Researcher: The target is methylmalonyl-CoA epimerase from unclassified Candidatus Aminicenantes, or possibly one domain of it.

Target sequence: MSRIKGLDHIAVAVRDLEEALKIWQEKLGLILEKVEEVESEGIKVAHLRTPEGFTIELMTPLVSGSSLEKFLAQKGEGLHHLCFEVEDIDQWEEDLTSRGISFLPGYPKAGSRQTIIAFVHPRSMTGVLVEFAQPKGSK

Starting minibinder, 91 residues: DDDVNVAGLSREEFRTWAENMLKSAEQLAAQGNYNAVHNLFRLALWPYLMLDEEAEDADMSDDDREFKEEKMEELMRGIARLLEEGERAQQ

Structure prediction before any mutation:
Amino acid sequence: MSRIKGLDHIAVAVRDLEEALKIWQEKLGLILEKVEEVESEGIKVAHLRTPEGFTIELMTPLVSGSSLEKFLAQKGEGLHHLCFEVEDIDQWEEDLTSRGISFLPGYPKAGSRQTIIAFVHPRSMTGVLVEFAQPKGSK
Amino acid sequence: DDDVNVAGLSREEFRTWAENMLKSAEQLAAQGNYNAVHNLFRLALWPYLMLDEEAEDADMSDDDREFKEEKMEELMRGIARLLEEGERAQQ
């Protein structure tokens, strides 16, 4: 039963959340559903929804020296990661490991929006940072 | 303030850095300050993700790169265990 169920969100790193919302919400017309601070990740996230209900996350750093701040300094604003939903992240870890793909050290762990998450190193994903998320209460 | 300079640290300095980070995480976990433990995990994550690029840019030996990678993996796993244990204790 361990498979990708769908694309959960696309995350975009931004330097100034209010300025980014002028573009993504006001000019593109996406629906701002929620802004939350995610202490476990050290970020502030605006959740934008497309008409079909797909989520775009605009992420900005809350803490100095964070990995997101370093990303912005070295890579600039832009696409940060893709996230796929999985039903059972522990089983998914076993399946991926058997196929030669490992979660980053220390994952799975708790994520935003009541999820359990894991990342895979970009070198295993053709240079793309990929996240997997299991909604809590799934299974 | 806790930003590690992977290319600028010797092996011994890097080992000491990783040990001090884990020790700090253990102390914070013992105080119940799991938000700060999460912050320490995030501080290790970026250097880990950038290690290959930084090693190439600094002309770091394969042996040094592998040593530093191993220490970061041990650190991240150690901090994650503290977070997992803290989560379980709150049940």

Where is the site?

Modeller: It spans the target's loop and strand at E39 to G42, a loop and helix from V63 to K75, the loop from L104 to A110, and F119 to R123, with L129 and K136. Every structure and binding outcome here is computed by a prediction model, not measured.

Researcher: Assuming a variant with D3E in a loop and L49A in the second helix were built, would it beat the starting design?

Modeller: Probably not; it is predicted to fall short. Neither design settles into a reliable pose, so contacts cannot explain why, and the start remains the best design so far.

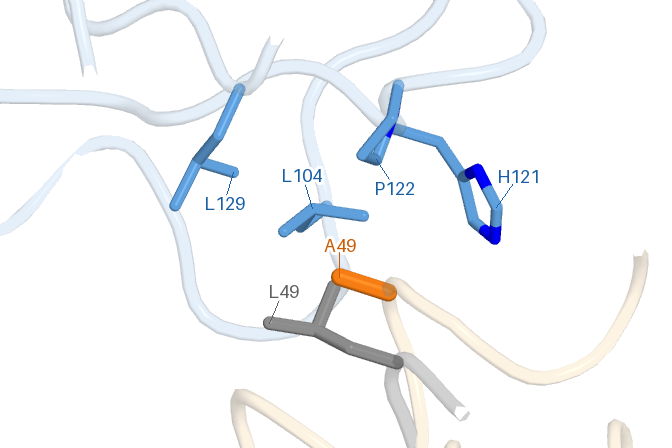
Binder L49A near target L104, H121, P122 and L129, with the old side chain gray, the new one orange and target residues blue. Dashes in these pictures mark polar contacts in a single prediction; a bond that most other predictions lack is treated as absent in the text.

Researcher: Do M50S in the second helix and R77V in the third improve recognition of the target?

Modeller: No; predicted recognition is about the same. One substitution trades a greasy side chain for a small polar one and the other removes a positive charge, but the docking stays uncertain. Neither is kept.

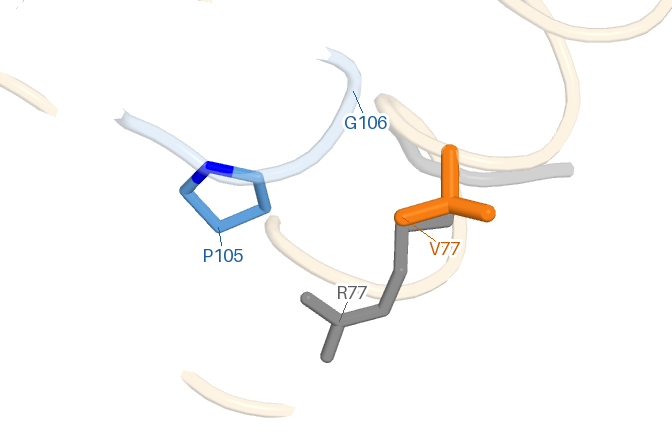
Binder R77V near target P105 and G106.

Researcher: Suppose E53D were introduced into the second helix. What would happen to binding?

Modeller: Probably little change at all. The acid gets shorter, but there is no dependable interface in which to judge its reach. E53 stays.

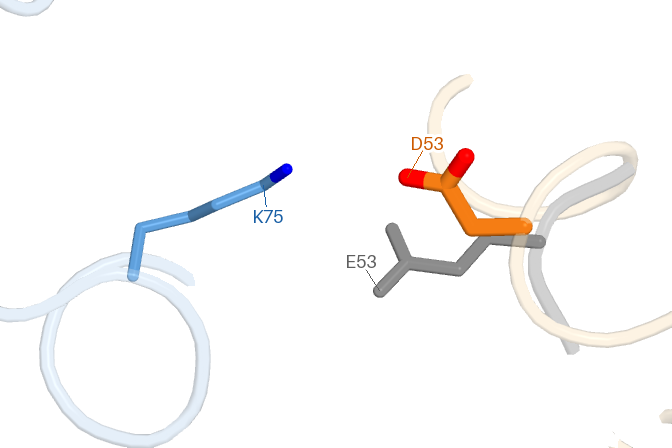
Binder E53D near target K75.

Researcher: Is a variant with D52A in the second helix and E87K in the third a weaker or stronger partner?

Modeller: Weaker, the prediction suggests. Both substitutions make the binder less negative, but with its placement unresolved I cannot tie that to any contact. Both are dropped.

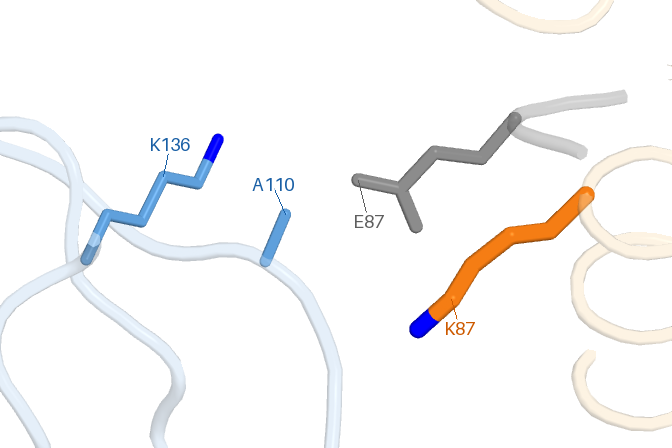
Binder E87K near target A110 and K136.

Researcher: True or false: E53P strengthens binding.

Modeller: False; predicted binding gets weaker. Proline removes the charge and can disrupt a helix, though without a trustworthy pose either explanation is a guess. The starting design stands.

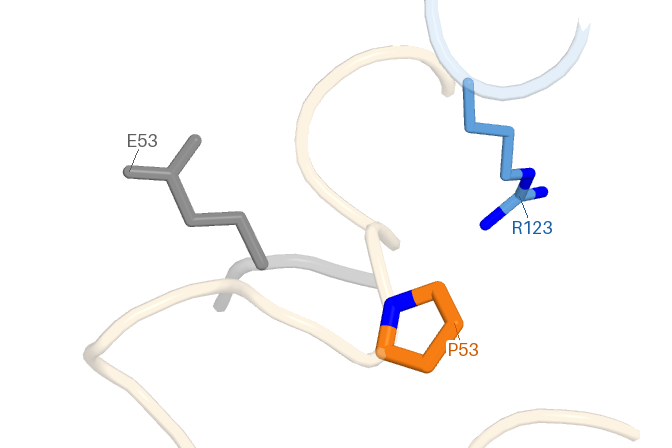
Binder E53P near target R123, with the old binder laid onto the new pose.

Researcher: Do R42E and L49V, both in the second helix, make the binder stickier?

Modeller: Yes, stickier in the prediction, and a definite pose emerges. Binder E42 forms a salt bridge with target K109, lies against target E41 and makes a backbone hydrogen bond to S67. Binder V49 rests on target P122, with a backbone hydrogen bond to H121.

An acid plausibly suits K109 better than arginine, which would repel it, but the credit cannot be divided. Both substitutions enter the best design so far.

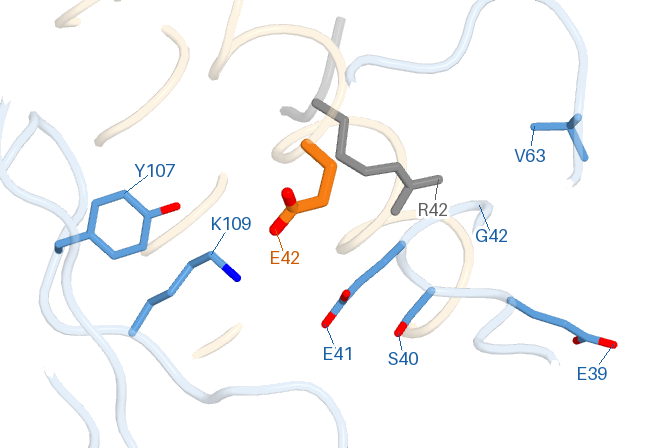
Binder R42E near target E39, S40, E41, G42, V63, Y107 and K109.

Researcher: If D3K and E53S were added, would the variant beat that design?

Modeller: Probably not; it is predicted to fall far short, and the pose becomes unreliable. Binder D3 had lain against target K70, and binder E53 had a salt bridge with K75. Both acids therefore faced lysines, which a new lysine would repel and a serine cannot pair with by charge. Either could be responsible, and neither is kept.

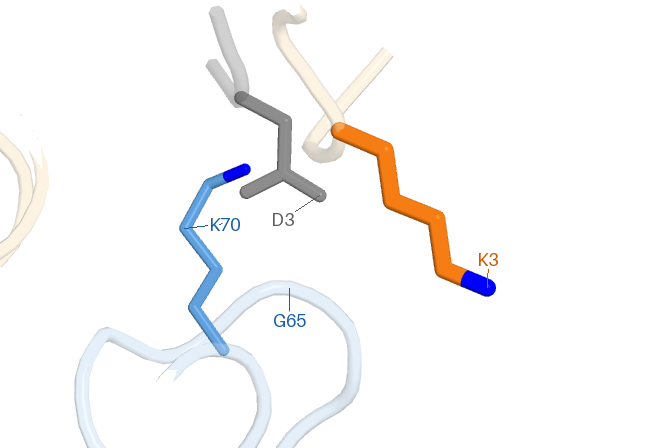
Binder D3K near target G65 and K70, with the variant laid onto the earlier design's pose.

Researcher: Does H38N, in the second helix, improve recognition?

Modeller: Yes, predicted recognition improves greatly. Histidine simply leaned on target S40. Asparagine keeps that contact and adds hydrogen bonds to the S40 backbone and to K109, while binder N39 gains one to the backbone of target G42.

A compact amide can both donate and accept hydrogen bonds, which seems to suit this spot between two target loops. The gain belongs to this substitution alone, and it carries forward.

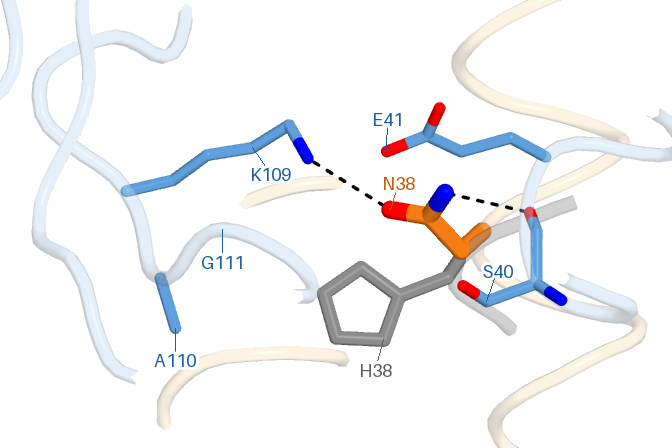
Binder H38N near target S40, E41, K109, A110 and G111.

Researcher: Suppose E56D in the second helix and E87A in the third came next. What would happen?

Modeller: Binding would probably weaken. Binder position 56 has no lasting contact with either acid, and alanine gives up E87's faint touch on target A110 and K136. Binder E42 even regains its salt bridge with K109, so the contacts explain little. Losing an acid near K136 may matter. Both are set aside.

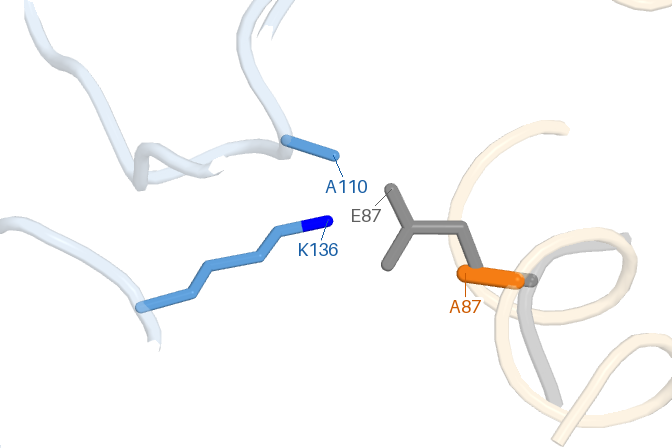
Binder E87A near target A110 and K136.

Researcher: Is a variant with N39L in the second helix and E73A in the third a weaker or stronger partner?

Modeller: Stronger, it appears from the prediction. Binder N39 had hydrogen bonds to the backbone of target E39, S40 and G42, whereas leucine packs against target S40 and E41. Binder position 73 touches target P105 before and after, so that contact needs no charge.

Elsewhere, binder W46 settles against target S67 and binder D52 against R123, while binder E42 loses its bond to S67 and L43 leaves target S66. Better packing may outweigh the lost hydrogen bonds. The pair is carried forward.

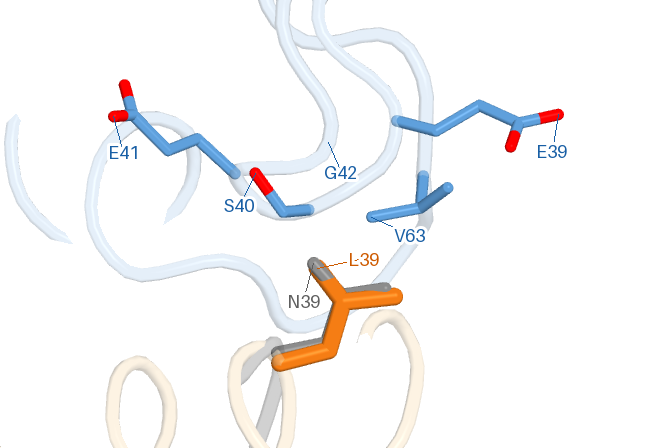
Binder N39L near target E39, S40, E41, G42 and V63.

Researcher: True or false: L43N and D52P, both in the second helix, strengthen binding.

Modeller: True, predicted binding improves. Binder L43 had rested on target G65, and N43 instead makes a backbone hydrogen bond to S67. Binder P52 still packs against target R123, though the aspartate's salt bridge is gone.

Binder L39 shifts from packing on target S40 to a backbone hydrogen bond with it, and reaches V63. Binder N35 loses hold of target E39, and binder E42 comes close to the like charge of target E41. The helix seems to reseat favorably overall, and both substitutions join the best design so far.

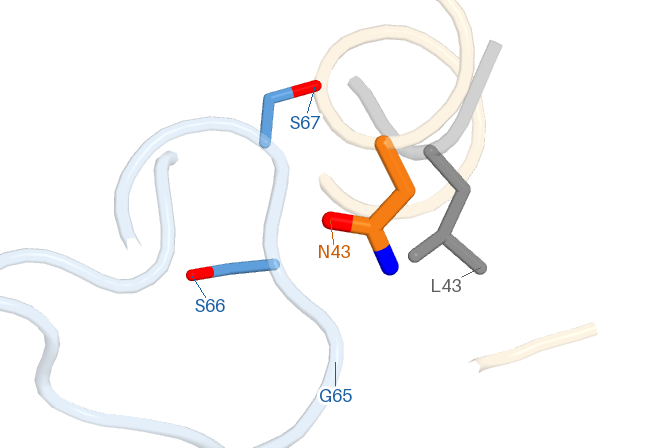
Binder L43N near target G65, S66 and S67.

Researcher: Do D3T and E42G make the binder stickier?

Modeller: No, it is predicted to be less sticky. Binder position 3 now has no stable contact either way. Glycine at binder position 42 keeps the backbone hydrogen bond to target S67, but loses the K109 salt bridge and the packing on target E41.

Relief from that acid's repulsion and a new hydrogen bond to it from binder N38 apparently do not compensate. Glycine may also loosen the helix. Neither substitution stays.

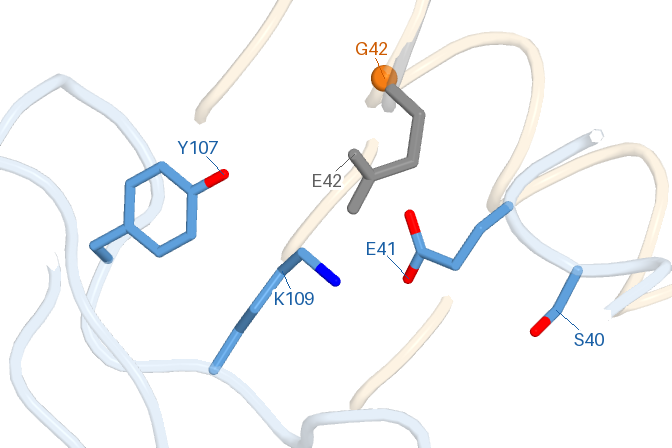
Binder E42G near target S40, E41, Y107 and K109.

Researcher: Assuming P52I and E54P were built into the second helix, would that beat the best design so far?

Modeller: Probably not; the prediction puts it far behind. Binder position 52 moves from target R123 to H121, which binder V49 now also packs against. Proline at 54 loses the glutamate's hydrogen bond to target Q74. Binder M50 also leaves target K75, and binder E56 loses its salt bridge with R123.

Losses this widespread suggest that this end of the helix is displaced, though by which substitution is unclear. Both are discarded.

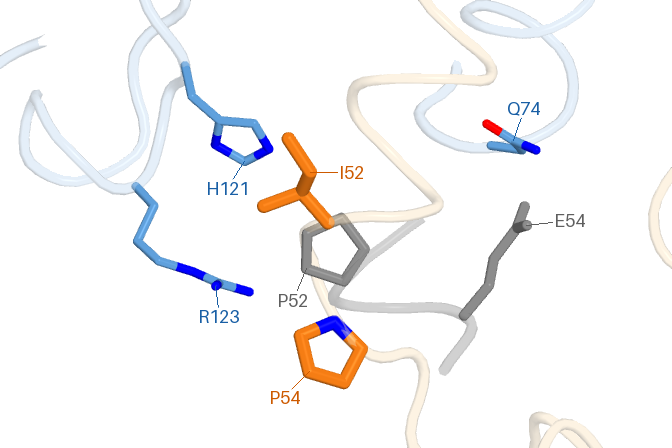
Binder P52I and E54P near target Q74, H121 and R123.

Researcher: Do F41L and E42I, in the same helix, improve recognition?

Modeller: No, predicted recognition worsens sharply, and no convincing pose remains. Binder F41 had lain across target G106, Y107 and K109, while binder E42 paired with K109. Leucine lacks the broad aromatic face and isoleucine lacks the charge, so the grip on that loop is probably undermined from both positions. F41 and E42 stay.

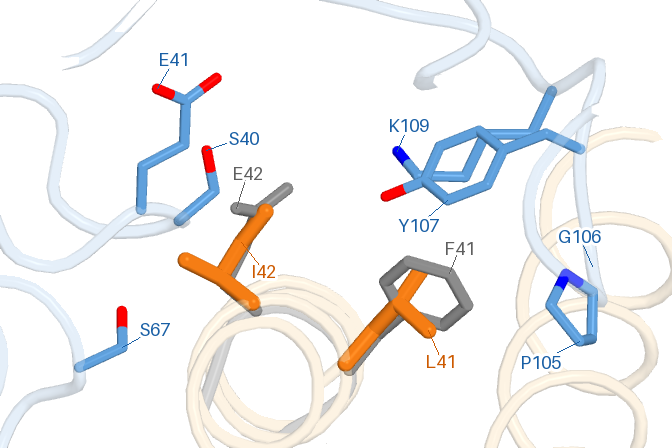
Binder E42I and F41L near target S40, E41, S67, P105, G106, Y107 and K109.

Researcher: Suppose L45A were introduced, also in the second helix. What would happen to binding?

Modeller: It would probably weaken a great deal. Binder L45 packs against target F119, and alanine has no steady contact there. Binder L39 loses target V63 and its backbone bond to S40, and binder E42 loses its bond to S67. Binder N35 returns to target E39 and L39 packs on S40 again, to little avail.

Since this is a lone substitution, I infer that leucine's hydrophobic reach helps seat the helix. L45 is retained.

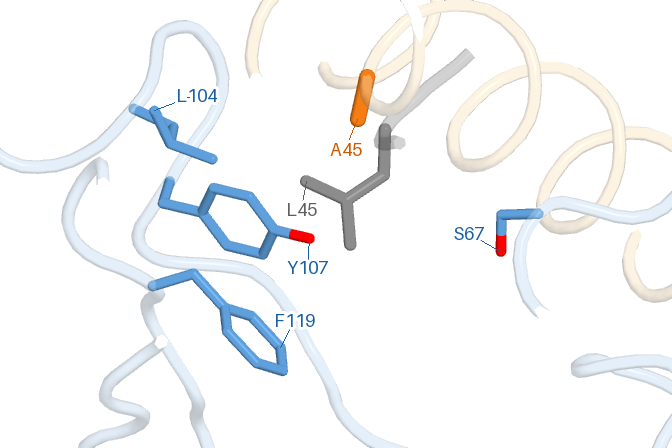
Binder L45A near target S67, L104, Y107 and F119.

Researcher: Is a variant with V49L and E53D a weaker or stronger partner?

Modeller: Weaker, going by the prediction. Binder L49 keeps the backbone hydrogen bond to target H121 and packs against L104, H121 and L129 instead of P122. Binder D53 loses the salt bridge with K75. Binder L45 also leaves target F119, and binder E54 loses its bond to Q74.

The larger leucine may nudge the helix aside, or aspartate may be too short. E53D made little difference earlier, but that design had no settled pose. Neither is kept.

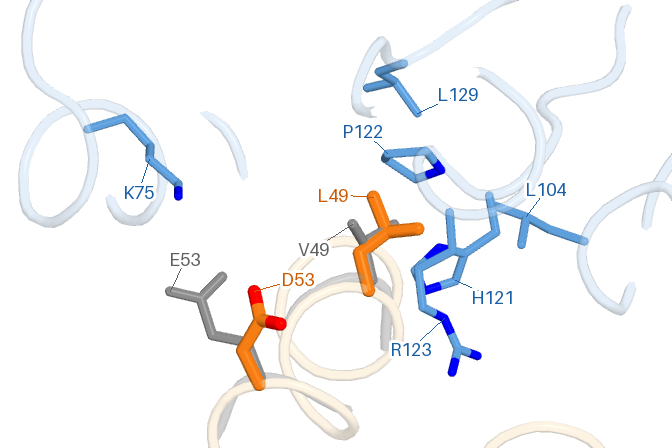
Binder V49L and E53D near target K75, L104, H121, P122, R123 and L129.

Researcher: Which design is best overall?

Modeller: The one from round 11, carrying H38N, N39L, R42E, L43N, L49V, D52P and E73A. It is predicted to bind far better than the start, with a confidently modelled interface.

Its sequence: DDDVNVAGLSREEFRTWAENMLKSAEQLAAQGNYNAVNLLFENALWPYVMLPEEAEDADMSDDDREFKEEKMAELMRGIARLLEEGERAQQ

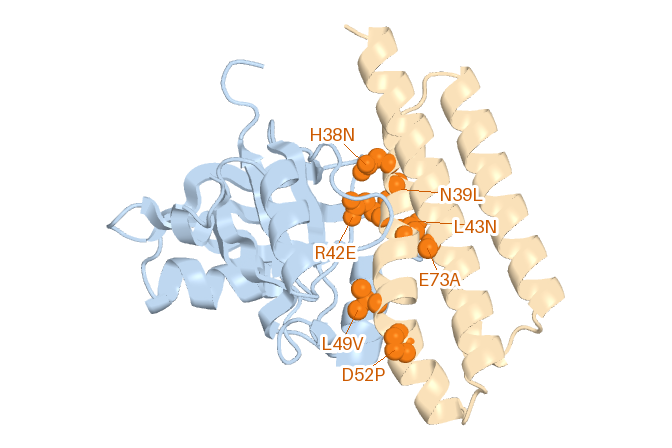
The whole final complex, with the target pale blue, the binder pale orange and side chains that differ from the start as orange spheres.

Researcher: What does this target want from a binder?

Modeller: The predictions favor one helix carrying most of the interface. The clearest evidence is for a small amide at binder position 38, bonding to target S40 and K109, and leucine at 45 against target F119.

Paired substitutions support, less directly, leucine at 39, an aromatic ring at 41, glutamate at 42, asparagine at 43, compact valine at 49 and proline at 52. Binder glutamates 53, 54, 56 and 87 meet target K75, Q74, R123 and K136, respectively. Binder W46 lies along the target helix from S67 to K75, and binder Y48 and the third helix cover P105, though W46 and Y48 were never varied.

The predictions argue against shrinking L45, removing or shortening acids that face target lysines, and putting proline at 53 or 54.